# Tuning a minibinder against a peptidase M15C domain-containing protein

The target is a peptidase M15C domain-containing protein.

Target sequence: MTRVEFTRKLVQLAMEMIQAGERFFFDYLKRSDEEQFRLFKKGRKQLPDGTWVIEDKSKVVTYIDGIHKKGKHQRGLAVDIYFVNEDGTLCWDRAKYEYWHKRWEELGGRPMISWDLVHFEG

Starting binder sequence: DDDDDDDDDADAADNEDFDEDSDSEDRFLRKILKMLDYIHEEAQKGNMSSADFRKFYEKIERYVDKFEEQ

Backbone model:
């Protein structure tokens, strides 16, 4: 997928989310990948299949892993989308992320990464 | 005190368009995201009709087209 193609699909997804009344924001952050991943590992453990899961939510400081973002961020083929509850807190309703990831796939995007709900890539 | 996002630099992400010339593709994407944020904010206020959505979508598509041509 080219960057222009990715951008057109992202615009279409975003307009659908807006028209559906979703609350969300985009994050396209430049940070040291190693530092971002170090922050992401706080409060998590790695499963044998390589995925990271929350072990102690009180120690979680970020939901951005810094590894998948680095690869796609460098090529401009990914964006993070954070859904938000009406009270301003982050929404972690997996079903909501799954719904919009399915729509993203129908537009030609890649499938949801099970450990990185916010990551939408081309 | 509801500003505690788990992404501390996200609130400052817009600051990356302070004349960083080395990443024109990043600037392009960030501008698109800012336009989408504006549309989103107006829609939540009830200020966006179906015609408004089409108008903004067409403006964004023209901007994308111009970027593709360079």
């Amino acid at each position: 997928m080219t960057r222009v193609e990715f951008t057109r699909k992202l615009v279409q997804l975003a307009m659908e989310m807006i028209q559906a009344g979703e609350r969300f924001f985009f994050d396209y952050l430049k940070r040291s990948d190693e530092e971002q991943f170090r922050l992401f590992k706080k409060g998590r453990k790695q499963l044998p299949d390589g995925t990271w899961v929350i072990e102690d939510k009180s120690k979680v400081v970020t939901y951005i892993d810094g590894i998948h973002k680095k690869g796609k961020h460098q090529r401009g083929l990914a964006v993070d989308i954070y859904f938000v509850n009406e009270d301003g807190t982050l929404c972690w309703d997996r079903a909501k992320y799954e719904y919009w990831h399915k729509r993203w796939e129908e537009l030609g995007g890649r499938p949801m990464i099970s450990w990185d709900l916010v990551h939408f890539e081309g | 005190d509801d500003d505690d996002d788990d992404d501390d630099d996200a609130d400052a992400a817009d600051n990356e368009d302070f004349d960083e010339d080395s990443d024109s593709e990043d600037r392009f994407l960030r501008k698109i995201l800012k336009m989408l944020d504006y549309i989103h904010e107006e829609a939540q206020k009830g200020n966006m009709s179906s015609a408004d959505f089409r108008k903004f979508y067409e403006k964004i598509e023209r901007y994308v087209d111009k970027f593709e041509e360079q």

Every structure and effect described here is a prediction, and none rests on binding measurements.

1. The first variant swaps I to L at position 60, in the binder's helix 3. It is expected to bind about as well as its parent, the starting design. Isoleucine rests against the target's V11, while leucine also reaches M15 as the binder shifts. The two side chains are similarly sized and hydrophobic, so either seems to suit this spot. The parent stays.

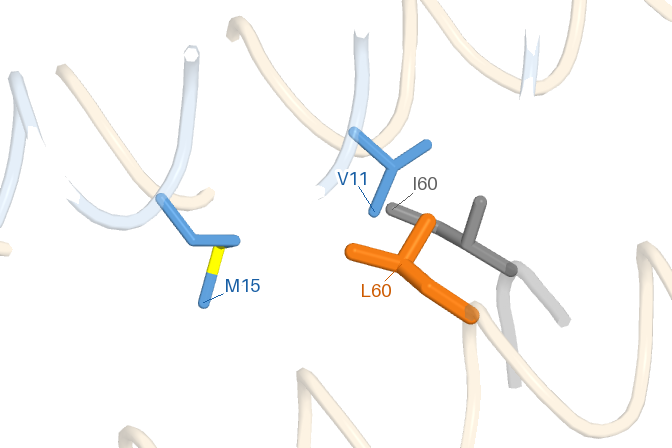
I to L at position 60, with the old side chain in gray, the new one in orange and the target's V11 and M15 in blue. Throughout, dashed lines are the polar contacts of just the one model drawn; the text counts only contacts that most of the models share.

2. Swapping D to E at position 65, also in helix 3, leaves predicted binding essentially unchanged. Aspartate forms a salt bridge with the target's R8, which the longer glutamate only grazes. The binder's E61 and E68 also pair with R8 in the parent, which may make this bridge dispensable. The swap is not kept.

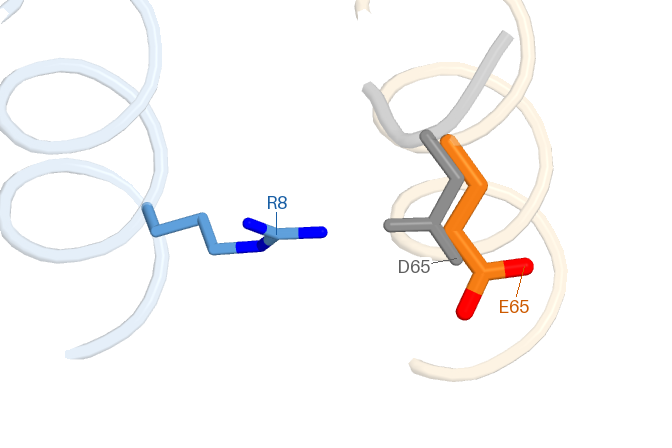
D to E at position 65, with the target's R8.

3. Two swaps in helix 2, H to Y at position 40 and Q to Y at position 44, give what is expected to be a weaker binder. Histidine lies against the target's I18, R23 and F24 and hydrogen bonds to the backbone of E22 and F24. Y40 keeps all of this except the E22 bond. Y44 gains a hydrogen bond to the target's R23, which glutamine hardly reaches, and the binder repositions. The lost backbone bond may matter, but the swaps cannot be separated. Both are dropped.

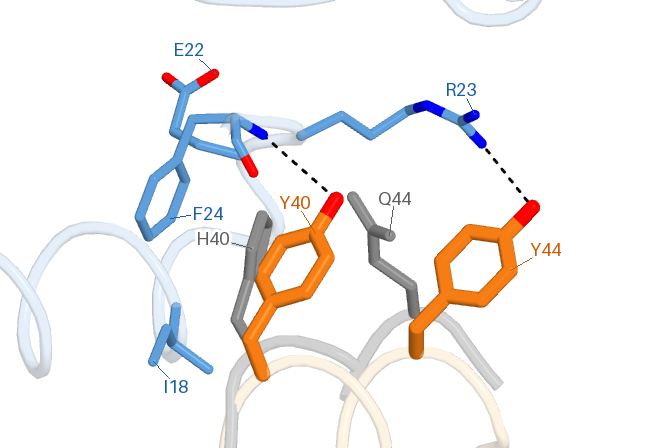
H to Y at position 40 and Q to Y at position 44, with the target's I18, E22, R23 and F24.

4. With D to Y at position 7, the design is expected to be neither a stronger nor a weaker binder. Neither side chain at this loop position makes lasting contact with the target. The binder moves and its D26 picks up a salt bridge with the target's R3, to no apparent benefit. The parent stands.

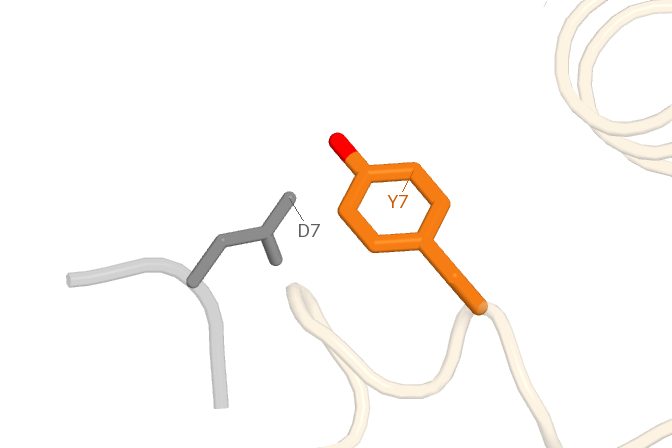
D to Y at position 7, with the old binder laid onto the new pose and no target residue near enough to draw.

5. Next comes A to E at position 10, and predicted binding again holds level. This loop residue stays clear of the target before and after, so although the binder's placement changes, the new charge has no steady partner there. The swap is set aside.

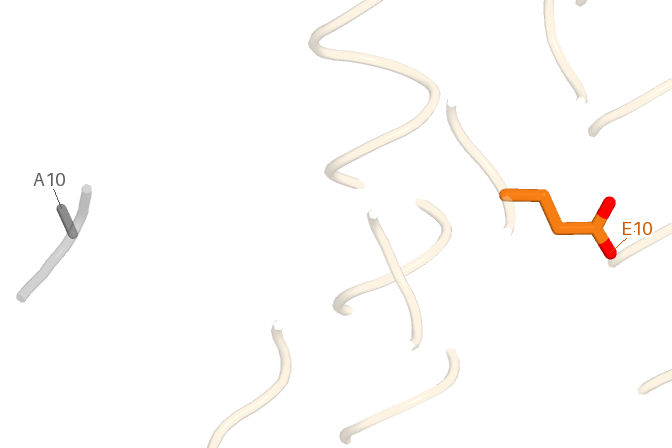
A to E at position 10, with the old binder overlaid on the new pose and no target residue in range.

6. This variant combines D to L at position 26, Q to L at position 44 and E to K at position 68. It is expected to be a much weaker binder. No reliable bound arrangement emerges, so only the old contacts offer clues. The binder's D26 hydrogen bonds to the target's Y28, Q44 has little contact, and E68 touches the target's V4 and pairs with R8. Lysine would put a positive charge beside that arginine, a plausible but unisolated cause. None of the swaps is kept.

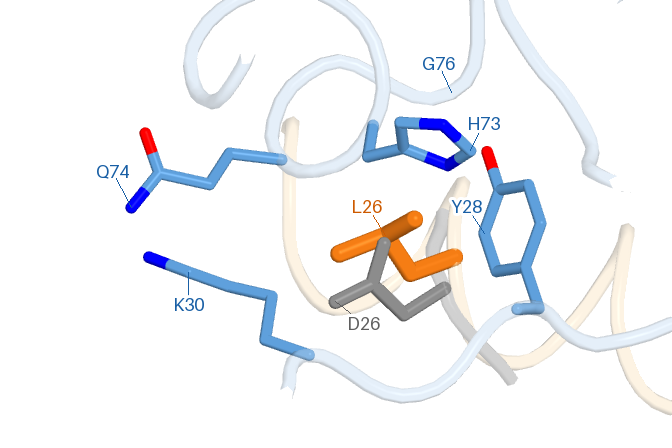
D to L at position 26, with the target's Y28, K30, H73, Q74 and G76.

7. Changing D to A at position 9, E to Q at position 25 and F to I at position 53 is expected to make a weaker binder. Loop position 9 stays off the interface. In helix 2, Q25 trades a salt bridge with the target's R3 for a hydrogen bond. In helix 3, I53 keeps the target's M15 and Q19 but loses I18, and the binder shifts. Either the lost charge or the smaller hydrophobic surface could be responsible. The parent remains.

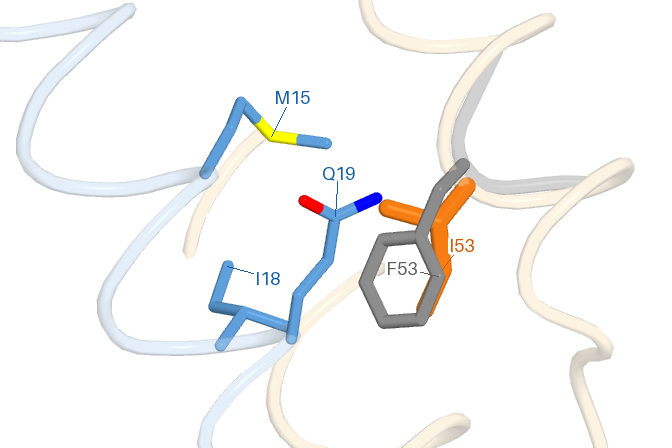
F to I at position 53, with the target's M15, I18 and Q19.

8. A variant with D to T at position 6 and H to W at position 40 is expected to bind more weakly. The binder's D6 only brushes the target's V61, and threonine makes no lasting contact. With the binder displaced, W40 still lies against the target's I18, R23 and F24 but makes neither of histidine's backbone hydrogen bonds. As with tyrosine, the larger ring may be unable to line up with that backbone as histidine does. Both swaps are discarded.

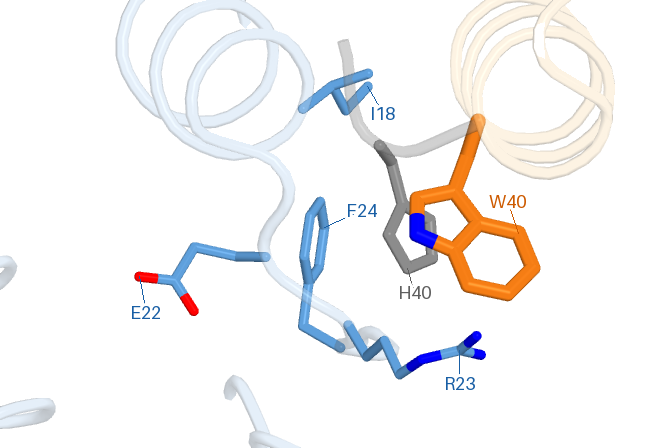
H to W at position 40, with the target's I18, E22, R23 and F24.

9. On its own, D to A at position 6 makes no real difference to predicted binding. The faint contact with the target's V61 disappears and the binder resettles. Since this aspartate seems dispensable, tryptophan becomes the likelier cause of the previous result. The parent is unchanged.

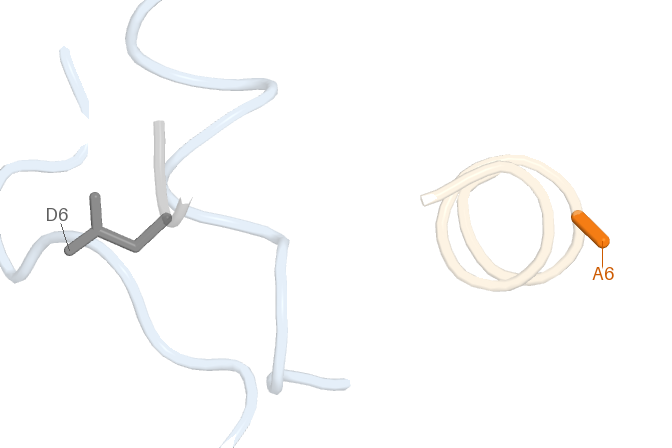
D to A at position 6, with the old binder laid onto the new pose and no target residue close enough to show.

10. After swapping D to E at position 26, in helix 2, the design is expected to bind much like its parent. The binder shifts, and glutamate loses the hydrogen bond to the target's Y28 without finding another steady partner. That bond therefore looks optional. The swap is not adopted.

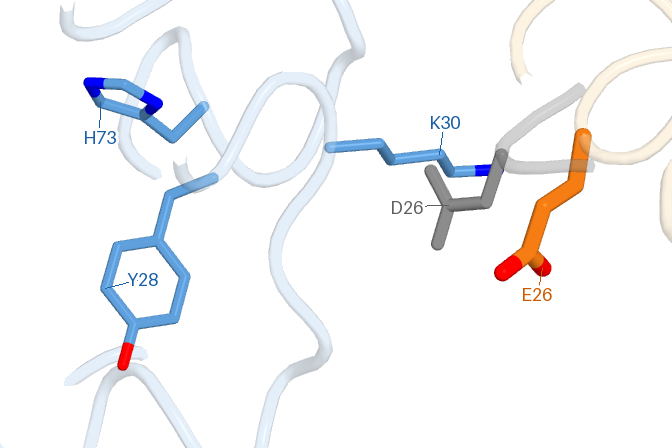
D to E at position 26, with the target's Y28, K30 and H73.

11. Three swaps arrive together: L to F at position 29, Y to R at position 57 and I to L at position 60. The result is expected to be a stronger binder. In helix 2, L29 touches only the target's Y28, whereas F29 also reaches F6, T7 and L10. In helix 3, R57 gives up the target's V11, keeps M15 and hydrogen bonds to Q19. L60 covers V11 and M15, while the binder's F53 leaves M15 as the complex adjusts. Because L60 alone changed little, the broader ring at 29 or the polar contact at 57 probably helps, though neither is isolated. This variant becomes the parent.

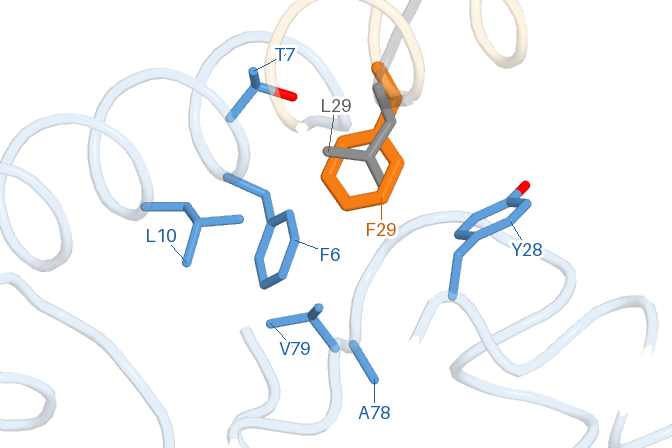
L to F at position 29, with the target's F6, T7, L10, Y28, A78 and V79.

12. Swapping A to K at position 43, in helix 2, leaves the predicted strength about where it is. Lysine's long chain leans on the target's I18, which alanine scarcely reaches. Elsewhere, the binder's F53 regains the target's M15, and its E61 loses the bridge to R8. These changes may cancel or simply be minor. The parent stays.

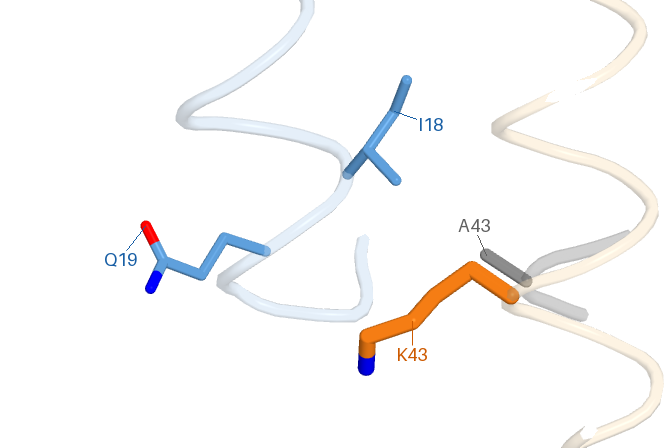
A to K at position 43, with the target's I18 and Q19.

13. With D to S at position 1 and E to D at position 61, the design is expected to be a stronger binder. Position 1 has no steady target contact either way, and the shorter D61 in helix 3 loses the salt bridge to the target's R8. Meanwhile, the binder's R57 gains contact with the target's V11 and Q12, including a hydrogen bond to Q12. The benefit may be indirect, as the swapped residues' own contacts do not explain it. Both swaps pass into the new parent.

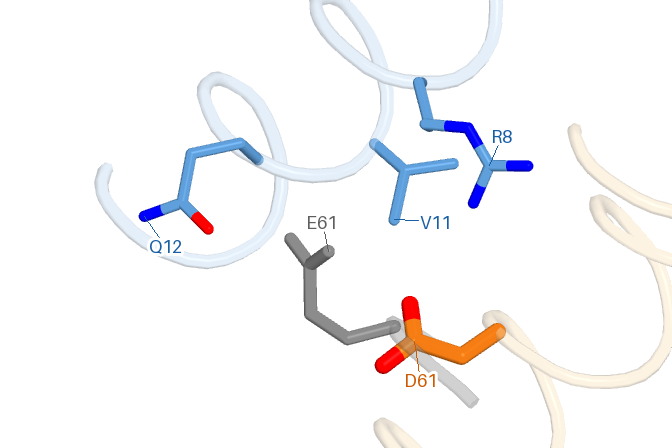
E to D at position 61, with the target's R8, V11 and Q12.

14. The pairing of L to R at position 36 with E to K at position 68 is expected to be a far weaker binder. The prediction yields no trustworthy complex. In the parent, L36 of helix 2 nestles among the target's V11, A14, M15 and F26, a hydrophobic patch where burying a charge should be costly. K68 again replaces a partner of the target's R8 with a like charge. Either could be damaging, and neither is kept.

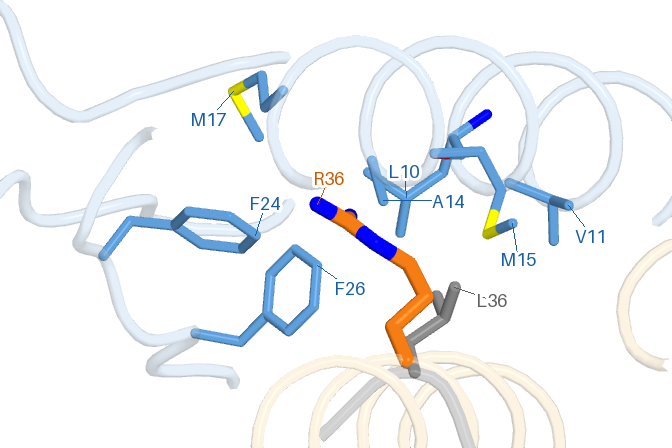
L to R at position 36, with the variant laid onto the earlier design's pose beside the target's L10, V11, A14, M15, M17, F24 and F26.

15. Here the swaps are D to W at position 8, L to M at position 60 and E to T at position 68. A much weaker binder is expected. Loop position 8 stays away from the target. M60 keeps the target's V11 but loses M15, and T68 keeps V4 but cannot form the R8 salt bridge. The binder's D26 also loses a bridge to the target's K30. Isoleucine at 60 did without M15 at no cost, so suspicion falls more on position 68, though it never changes alone. The parent stands.

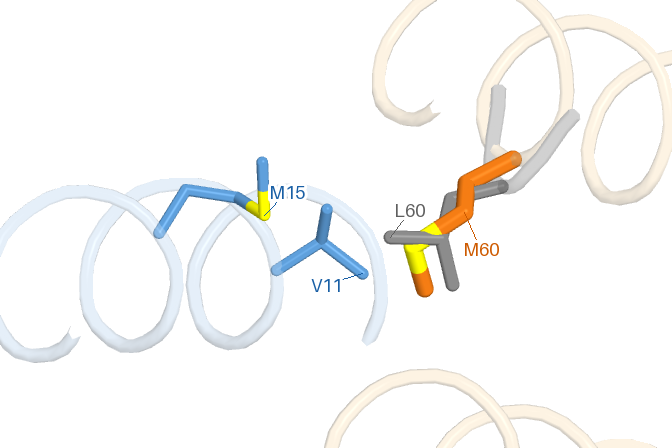
L to M at position 60, with the target's V11 and M15.

16. Swapping D to T at position 17 and L to N at position 33 is expected to weaken binding sharply. Loop position 17 makes no steady target contact in either form. In helix 2, L33 sits against the target's aromatic F26 and Y28, whereas asparagine only skims the target's F26 and L29. The binder moves, and its F29 lets go of the target's F6 and L10. A polar amide on this hydrophobic surface is the likely problem. Both swaps are dropped.

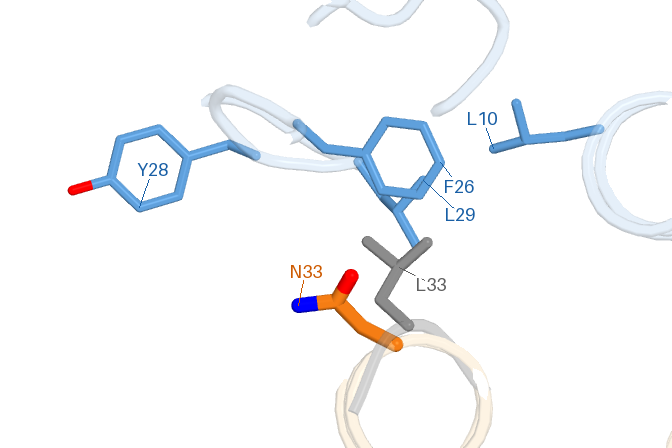
L to N at position 33, with the target's L10, F26, Y28 and L29.

17. The single swap V to Y at position 64, in helix 3, gives what is expected to be a stronger binder. Valine touches only the target's R8. Tyrosine spreads across V4, T7, R8 and V11 and hydrogen bonds to both the side chain and backbone of T7. As the binder resettles, its E25 gains the target's V4, its I32 moves from T7 to V11, and its Q44 bonds to the backbone of G21. The binder's F29 loses the target's F6 and L10, so those contacts seem inessential. Tyrosine probably suits this site because its ring covers more surface while its hydroxyl finds a polar partner. The swap is kept.

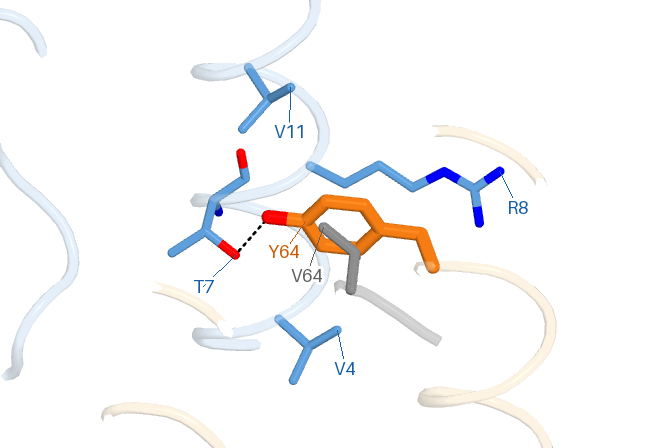
V to Y at position 64, with the target's V4, T7, R8 and V11.

That variant is the best overall. It carries S1, F29, R57, L60, D61 and Y64, and is expected to be a much stronger binder than the starting design. Its interface is confidently predicted, and in it the binder's D61 does pair with the target's R8.

Final binder sequence: SDDDDDDDDADAADNEDFDEDSDSEDRFFRKILKMLDYIHEEAQKGNMSSADFRKFREKLDRYYDKFEEQ

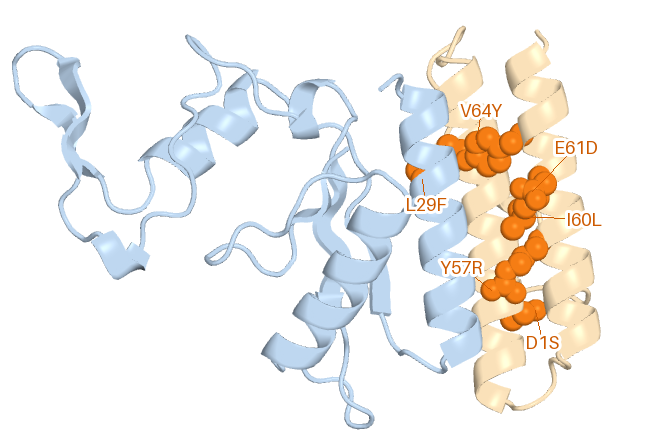
The whole final complex, with the target in pale blue, the binder in pale orange and the side chains that differ from the start as orange spheres.

For this target, the predictions favor a hydrophobic core supplied by the binder's helices 2 and 3. Leucines at 33 and 36 cover the target's F26, Y28, V11 and M15, supported by F29, I32, F53, F56 and L60. The clearest single gain is tyrosine at 64, which combines broad contact with hydrogen bonds to the target's T7.

Around that core, they favor histidine at 40 to meet the target's backbone near E22, and glutamate at 68 facing R8. Arginine at 57, reaching the target's Q19, and aspartate at 61 belong to improved variants, but share the credit with other swaps.

The changes to avoid appear to be polar or charged residues at 33 and 36, larger rings at 40, and loss of the negative charge at 68, although each was tried only alongside other swaps. Single swaps in the binder's N-terminal loop, and D to E at 26 or 65, are predicted to offer little.